Client: One residue stands out on this target: an arginine in a surface loop, followed by a valine and a proline and facing a helix crowded with lysines and arginines. The target is a type III toxin-antitoxin system toxin of the ToxN/AbiQ family, from Bacillota: MKLYEIDRDYMDYLHKIDSKVLTHNVDKHQRKFIAIKVKLNGYQYFVPLSSPDFRDYYDDHGIKKVQFTRVPTIKRIFNGNPTVESYLGKLLFNNMIPVPKGSYYEFNIFLEKDQKYKGLLIDQVRVLRSKKNQEDILKRAQVVYKLKSRNSSYSYIQYATVDFSLLEKACDKYIEKYGC
The starting binder is a 74-residue minibinder: HMTKREIQIGEAIEFIIDALVDKDPKEQVKALDEAGKKVKEGEITIDIFVDLKEVAIDNKDVLKVIKELYKKYQ

The predicted pose of the binder on its target:
Amino acid sequence: MKLYEIDRDYMDYLHKIDSKVLTHNVDKHQRKFIAIKVKLNGYQYFVPLSSPDFRDYYDDHGIKKVQFTRVPTIKRIFNGNPTVESYLGKLLFNNMIPVPKGSYYEFNIFLEKDQKYKGLLIDQVRVLRSKKNQEDILKRAQVVYKLKSRNSSYSYIQYATVDFSLLEKACDKYIEKYGC
Amino acid sequence: HMTKREIQIGEAIEFIIDALVDKDPKEQVKALDEAGKKVKEGEITIDIFVDLKEVAIDNKDVLKVIKELYKKYQ
């Protein structure tokens, strides 16, 4: 399993079209992505990978959570049993985007200079590369894509998820303009 | 903030995703029984199962249970 980074100009282009598309950077690091192993509607999709955030650990009252809730648009990553202590962050399927060839490139973890962040990425990849987790990633991407595209009665997915059809049209226009 | 109904529907979708990912047959039956209870209580609309049947088309065991739930609550 490989990690990817996406070209800043392309990320900014999509973000201007749909504000639910995430920004290129997270704090001091460039955002990392997982590639979906099959094309969705003929497009190569990438799912953002997020580090653990303070808001993951605490409820609205500042009380530390005992466990994390499951939401179909998110895959939480755990080193072993799903506890607060084993939490490694999440994949955000509601923010997955189509990316043309030439606008993404493989990230080399060994070149990461922030040792804490490097250790986290190594742990995330180690967990996610299992056959079970790779199948979960694939099935979850397909479910989220289909539910959003069919205007499912699941209202959360409708307001929380990027507009895949709009972004696919934007991807096509980007290829035409820049010859990707 | 998700509504209580959105949380319940999300849990049913999670059960379907878990069942699609090569899960223990006993856990698949248990998970889908929990989804069926939520349909019977009126918390989940039958229309979601139409979409989920299309996602589950390659898994005979999951598809069979979804079709049984659809028939029961139609």

Consultant: That arginine is R70, and the binder's E14 is modelled forming salt bridges with it and with the target's R140. The binder's helix 1 and helix 3 cover the target helix from K132 to R150 and the loop around Y154. Structures and binding verdicts alike are computed from models, not measured, so real binding remains unknown. Each edit is made on the parent sequence, the best design so far, and is carried forward only if it is predicted to improve on it.

Client: The first round is I48Y, on the binder's helix 3. What does it do?

Consultant: It is predicted to destabilize the complex, so I48 stays. I48 only grazes the target's L147, S152, S153 and Y154, and Y48 holds no steady contact at all. Tyrosine's bulk is probably awkward at this edge. E14 also loses its packing against R70, and V55 its packing against K146.

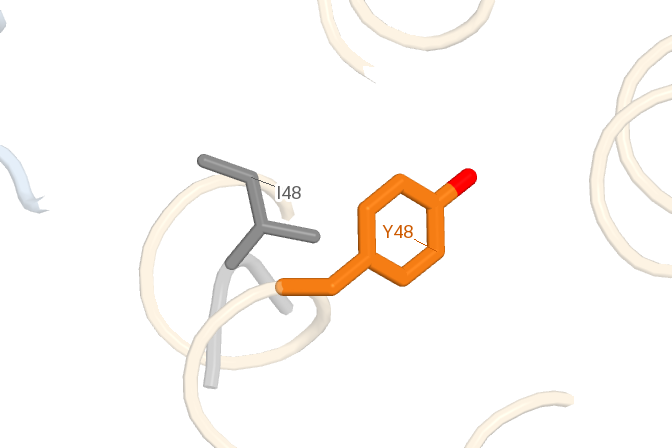
Close-up of I48Y, with the old side chain gray, the new one orange and the old binder laid onto the new pose; no target residue, which would be blue, is close enough to be drawn. Only one of the repeated predictions is pictured each time, with dashes for its possible hydrogen bonds; the text goes by what most predictions agree on, which may be fewer bonds.

Client: Next, V55A, also on helix 3.

Consultant: The complex is predicted to be strongly destabilized, and the edit is dropped. V55 rests against the target's V143 and the carbon chain of K146. Alanine is smaller and probably leaves that patch underfilled, though the model settles on no reliable placement for A55.

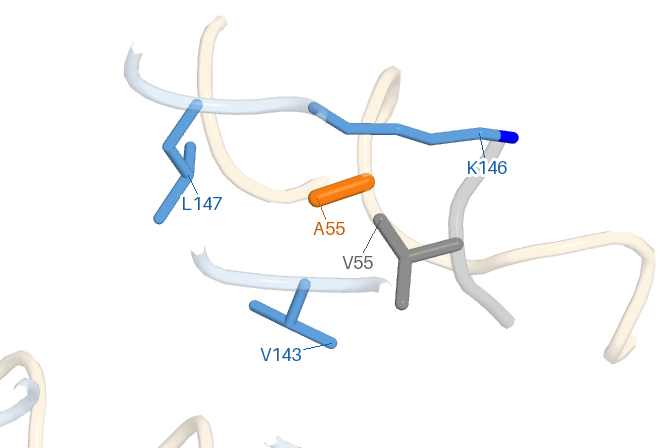
Close-up of V55A with the target's V143, K146 and L147.

Client: And E54K, one position earlier?

Consultant: Strongly destabilizing, by prediction; E54 is kept. The glutamate forms salt bridges with the target's K146 and R150, whereas K54 merely brushes R150. The likely reason is charge: a lysine here meets two positive residues. L20 also loses its contact with K139.

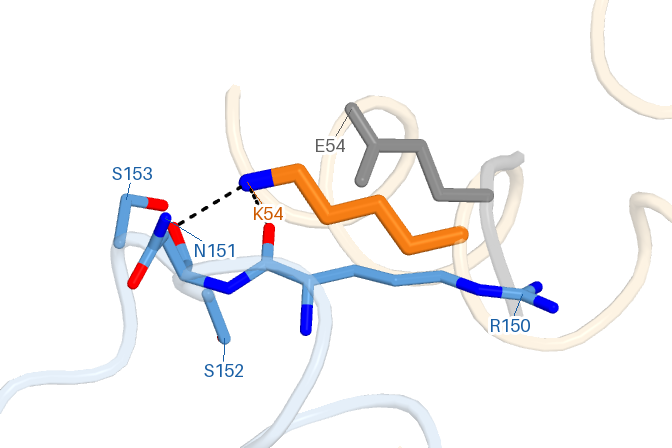
Close-up of E54K, the old binder laid onto the new pose, with the target's R150, N151, S152 and S153.

Client: Back to position 55, this time with V55Y.

Consultant: Again the prediction is a strongly destabilized complex, and the parent sequence is unchanged. The valine's contacts with V143 and K146 are what is at stake, and no dependable pose shows what Y55 does instead. Since both a smaller and a much larger side chain fare badly, the spot seems to suit one of middling size.

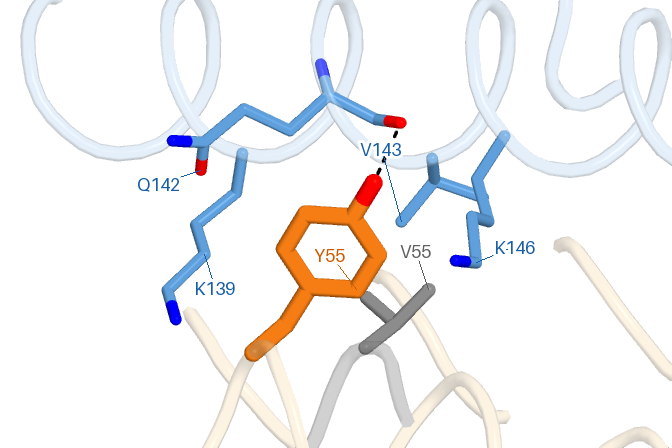
Close-up of V55Y with the target's K139, Q142, V143 and K146.

Client: What about I17T, in the middle of helix 1?

Consultant: This edit is predicted to destabilize the complex strongly, so I17 remains. I17 lies against the target's V143 and the side chain of R140. Threonine is shorter and more polar, which probably weakens a greasy contact; its own contacts can't be read with confidence.

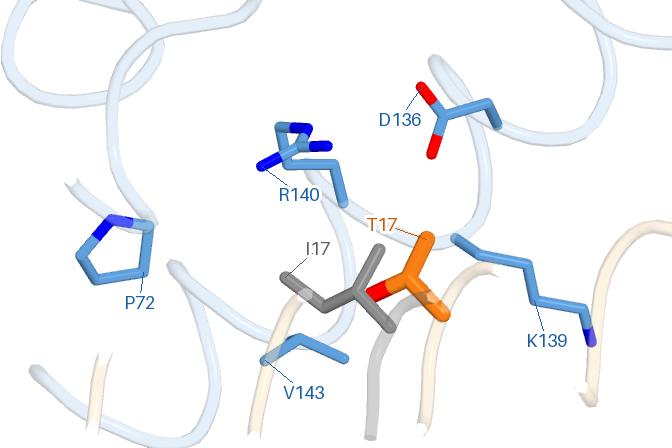
Close-up of I17T with the target's P72, D136, K139, R140 and V143.

Client: L20K, near the end of the same helix?

Consultant: A strong destabilization is predicted, and L20 stays. The leucine covers part of the target's K139. A lysine would set like charge against like, the probable problem, although the model gives K20 no firm position.

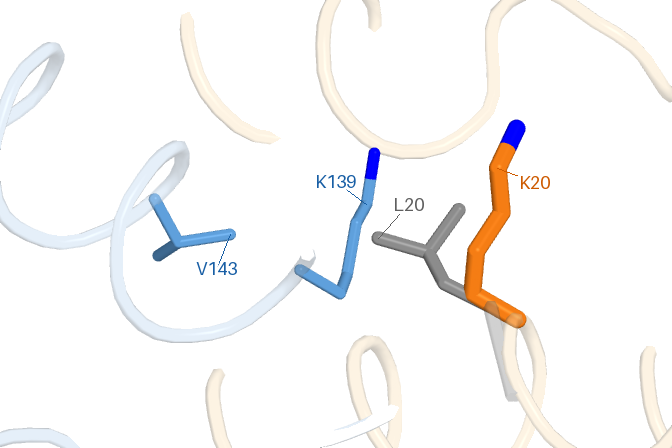
Close-up of L20K with the target's K139 and V143.

Client: Then D51Y, on helix 3.

Consultant: It is predicted to leave the stability of the complex about the same, so it isn't carried forward. D51 forms a salt bridge with the target's R150 and also touches L147. Y51 gives those up, hydrogen-bonds to S153 and packs against Y154 instead. D22's backbone gains a hydrogen bond to E135, while E54 loses its salt bridge with K146 and V55 its contact there. Losses and gains appear to offset each other.

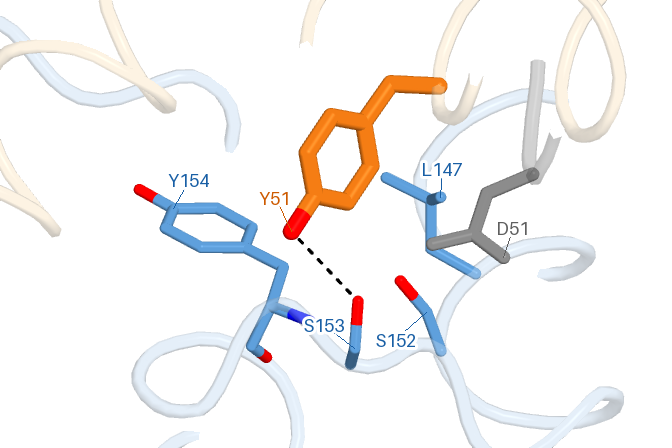
Close-up of D51Y, the old binder laid onto the new pose, with the target's L147, S152, S153 and Y154.

Client: E6Q, near the start of helix 1, changes very little in shape.

Consultant: Even so, the complex is predicted to be strongly destabilized, and E6 is retained. E6 hydrogen-bonds to the target's S155 and Y159 and to the backbone of Y156, and lies against both tyrosines. Glutamine can still hydrogen-bond but has no charge, which suggests the negative charge matters. The pose of Q6 is too uncertain to say more.

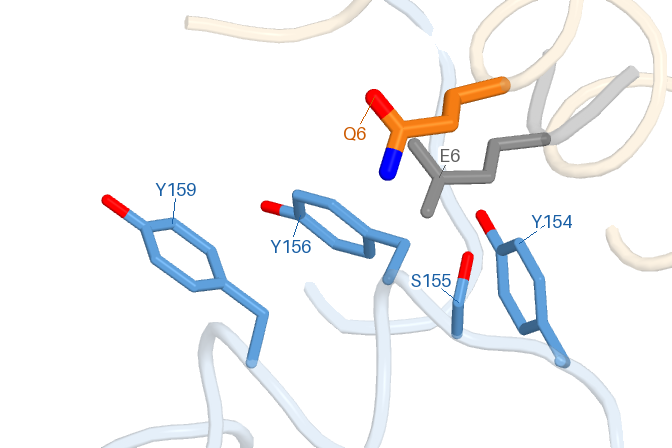
Close-up of E6Q with the target's Y154, S155, Y156 and Y159.

Client: How does G10W fare, on the same helix?

Consultant: Badly: it is predicted to destabilize the complex strongly, so the glycine stays. G10 only skims the target's P72 and Y154. Tryptophan is the largest side chain, and there is probably no room for it, though its placement isn't resolved.

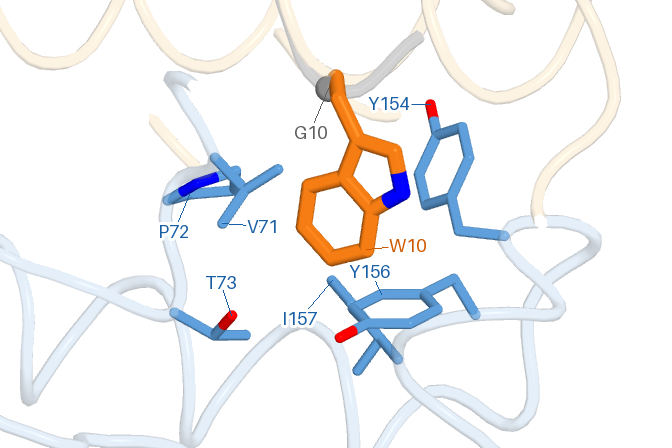
Close-up of G10W with the target's V71, P72, T73, Y154, Y156 and I157.

Client: Now the residue facing R70: E14F.

Consultant: Strong destabilization is the prediction, and E14 is kept. Besides its salt bridges with the target's R70 and R140, E14 packs along R70 and P72 and hydrogen-bonds to the backbone of V71. Phenylalanine can't form the salt bridges and is bulky and rigid, a likely poor fit. No trustworthy pose shows where F14 goes.

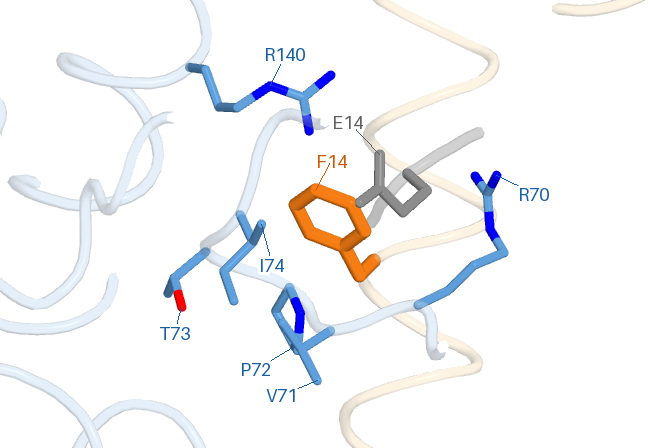
Close-up of E14F with the target's R70, V71, P72, T73, I74 and R140.

Client: And I17R, returning to position 17?

Consultant: The complex is predicted to be strongly destabilized, leaving the parent sequence as it was. I17's contacts with R140 and V143 are again at risk, and R17 has no clear modelled position. Arginine brings positive charge next to R140. Taken with threonine's result, this suggests the position wants a greasy side chain.

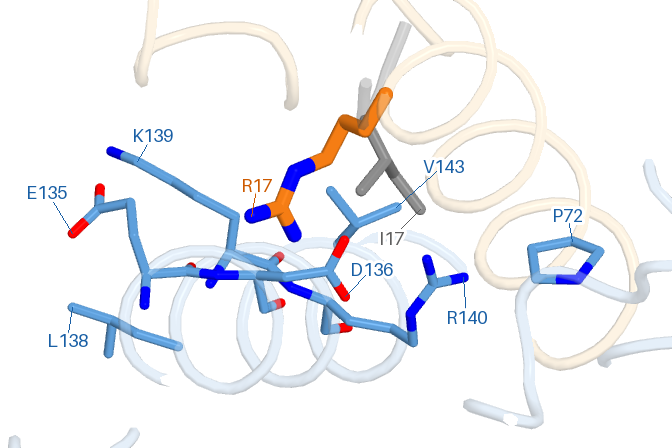
Close-up of I17R, the variant laid onto the earlier design's pose, with the target's P72, E135, D136, L138, K139, R140 and V143.

Client: K53M, on helix 3?

Consultant: This one is predicted to stabilize the complex, and M53 joins the parent sequence. Neither K53 nor M53 steadily contacts the target, so any effect is indirect. D22 now packs against K132 and its backbone hydrogen-bonds to E135, while D47 hydrogen-bonds to the backbone of S153. I13 loses L147, and E54 keeps its salt bridges but not its packing on K146. These shifts don't clearly explain the gain.

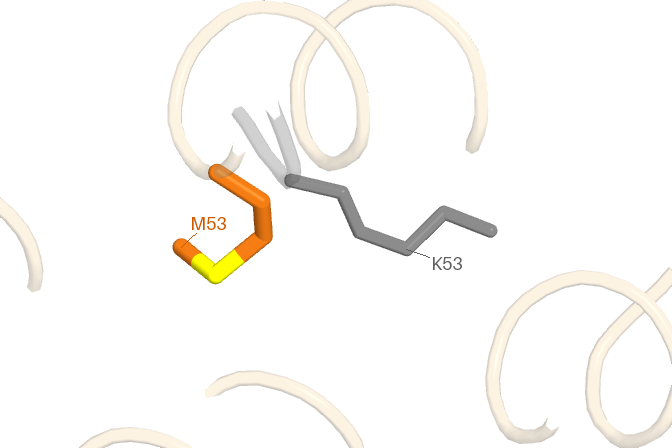
Close-up of K53M; no target residue is close enough to be drawn.

Client: With M53 in place, what does E54Y do?

Consultant: It is predicted to destabilize the complex, though less severely than E54K did on the earlier parent sequence. E54 stays. Y54 packs against the target's K146 but gives up the salt bridges with K146 and R150, and D22 loses K132. Aromatic contact probably doesn't make up for the missing negative charge.

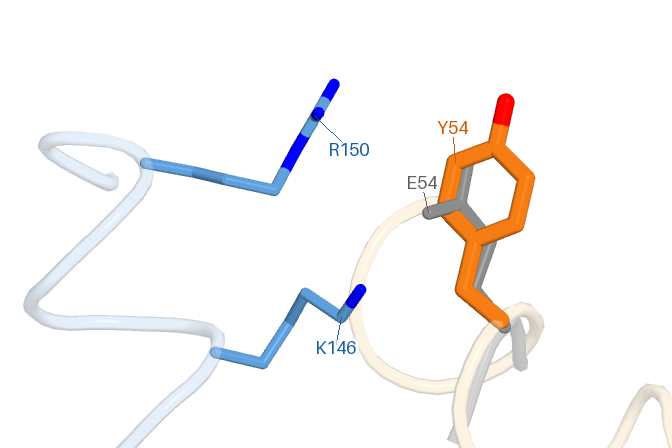
Close-up of E54Y with the target's K146 and R150.

Client: M53A tests the new methionine itself.

Consultant: The complex is predicted to be destabilized, so M53 is kept. Neither side chain steadily touches the target, and V55's backbone even gains a hydrogen bond to K139. The contacts don't account for the result. As alanine is uncharged too, losing lysine's charge is probably not all that methionine offers.

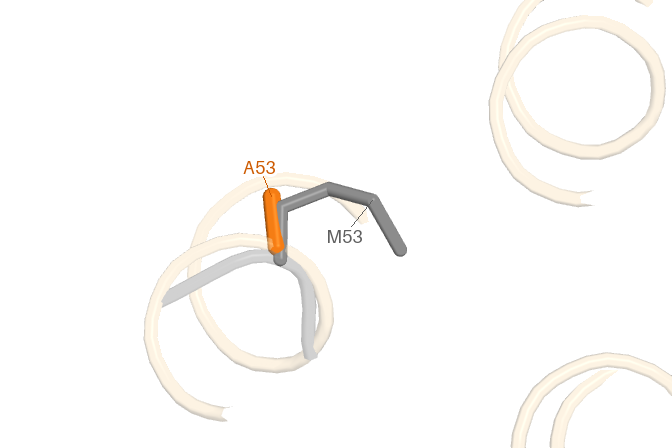
Close-up of M53A; no target residue is close enough to be drawn.

Client: E6K, then, at the start of helix 1?

Consultant: Strongly destabilizing again, according to the prediction; E6 remains. In this parent sequence its side chain still hydrogen-bonds to S155, Y159 and the backbone of Y156, and its own backbone bonds to Y154. Lysine reverses the charge, which probably undoes that network, but K6 can't be placed reliably.

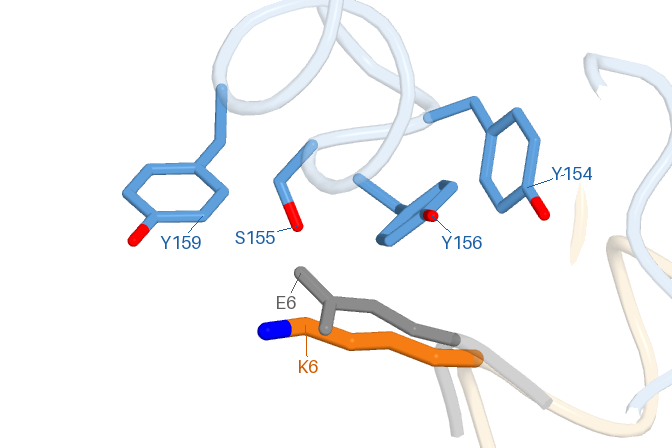
Close-up of E6K with the target's Y154, S155, Y156 and Y159.

Client: And E14M, opposite R70?

Consultant: No real change in the stability of the complex is predicted, so E14 stays. M14 loses the salt bridges but packs against R70, V71, P72 and R140. Elsewhere I7 reaches T69, G10's backbone bonds to Y154 and K23 meets E135, while E6 loses its bond to the backbone of Y156 and D22 its contacts with K132 and E135. A slim, flexible chain can apparently lie along this loop in place of the charge.

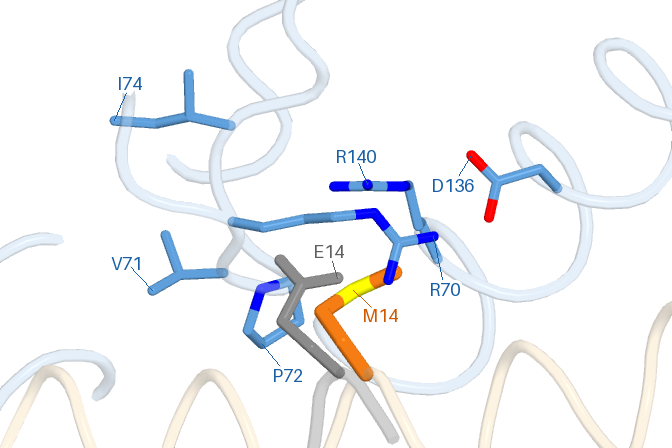
Close-up of E14M with the target's R70, V71, P72, I74, D136 and R140.

Client: G42S sits in a loop of the binder. Does it matter?

Consultant: Yes, it is predicted to stabilize the complex, and S42 is carried forward alongside M53. Neither G42 nor S42 steadily contacts the target. I13 regains L147, I17 reaches K139, and V55's backbone hydrogen-bonds to K146; in exchange, E6's backbone loses Y154, V21 loses K139 and T45 loses S153. Serine is less flexible than glycine, which may steady the loop, but the contacts can't confirm it.

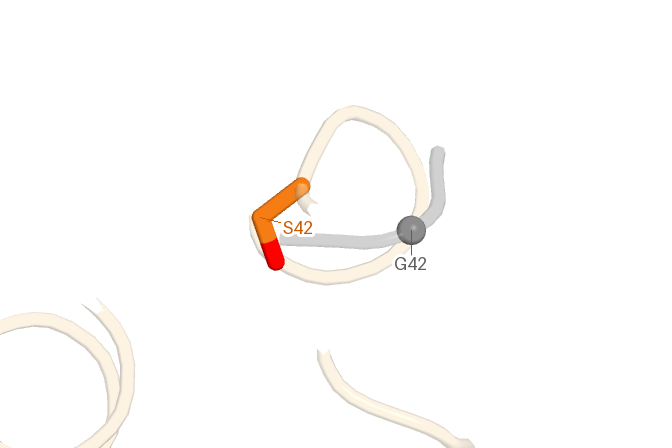
Close-up of G42S, the old binder laid onto the new pose; no target residue is close enough to be drawn.

Client: What about D58N, in the loop after helix 3?

Consultant: It is predicted to destabilize the complex strongly, so D58 is kept. D58 forms salt bridges with the target's K139 and K146; N58 just grazes K139. The lost negative charge is the likely cause. E6's backbone regains Y154, D51 reaches K146 and L52 reaches V143, but I13 loses L147, I17 loses K139 and V55's backbone loses K146.

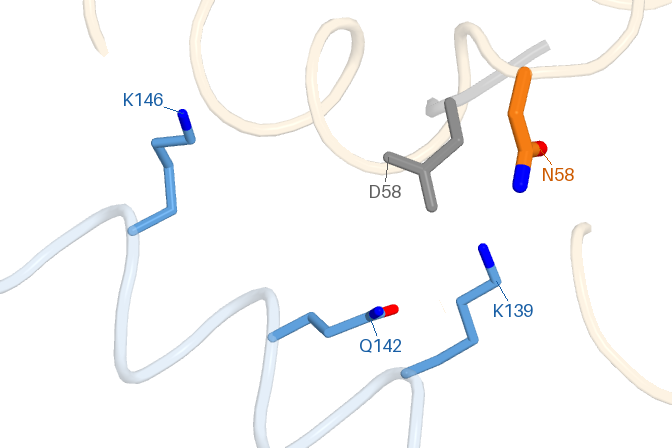
Close-up of D58N with the target's K139, Q142 and K146.

Client: Which design comes out best overall?

Consultant: The one carrying K53M and G42S, predicted to form a far more stable complex than the starting binder: HMTKREIQIGEAIEFIIDALVDKDPKEQVKALDEAGKKVKESEITIDIFVDLMEVAIDNKDVLKVIKELYKKYQ

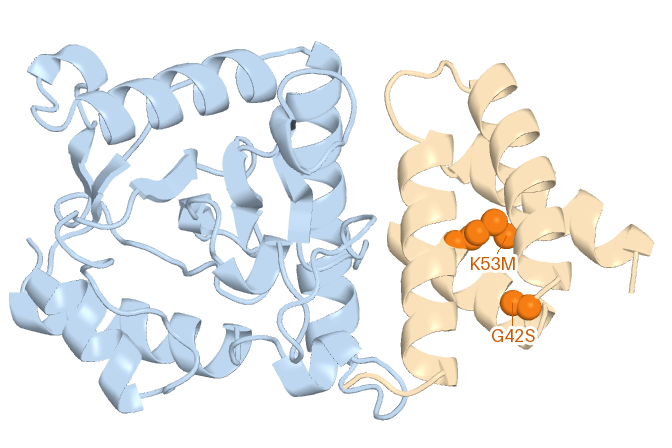
The whole final complex, target pale blue and binder pale orange, with the side chains that differ from the start as orange spheres.

Client: So what does this target want from a binder?

Consultant: The predictions favor negative charge where the target is positive. E54 and D58 answer K139, K146 and R150, and edits that remove or reverse their charge are all predicted to hurt. E6, beside Y156, also seems to need its charge, since neither glutamine nor lysine replaces it.

Between those charges, the predictions favor greasy side chains of moderate size: I17 and L20 against K139 and R140, and V55 against V143, K146 and neighbors. Polar or positive replacements fare badly at 17, as does lysine at 20, and position 55 tolerates neither alanine nor tyrosine.

Two positions look more forgiving. Opposite R70 and P72, glutamate and methionine come out about equal, but phenylalanine does not. At 51, aspartate and tyrosine are also close. Tryptophan at 10 and tyrosine at 48 are best avoided.

Finally, positions away from the interface deserve attention: M53 and S42 are both predicted to help without steady contact of their own, for reasons the models leave open.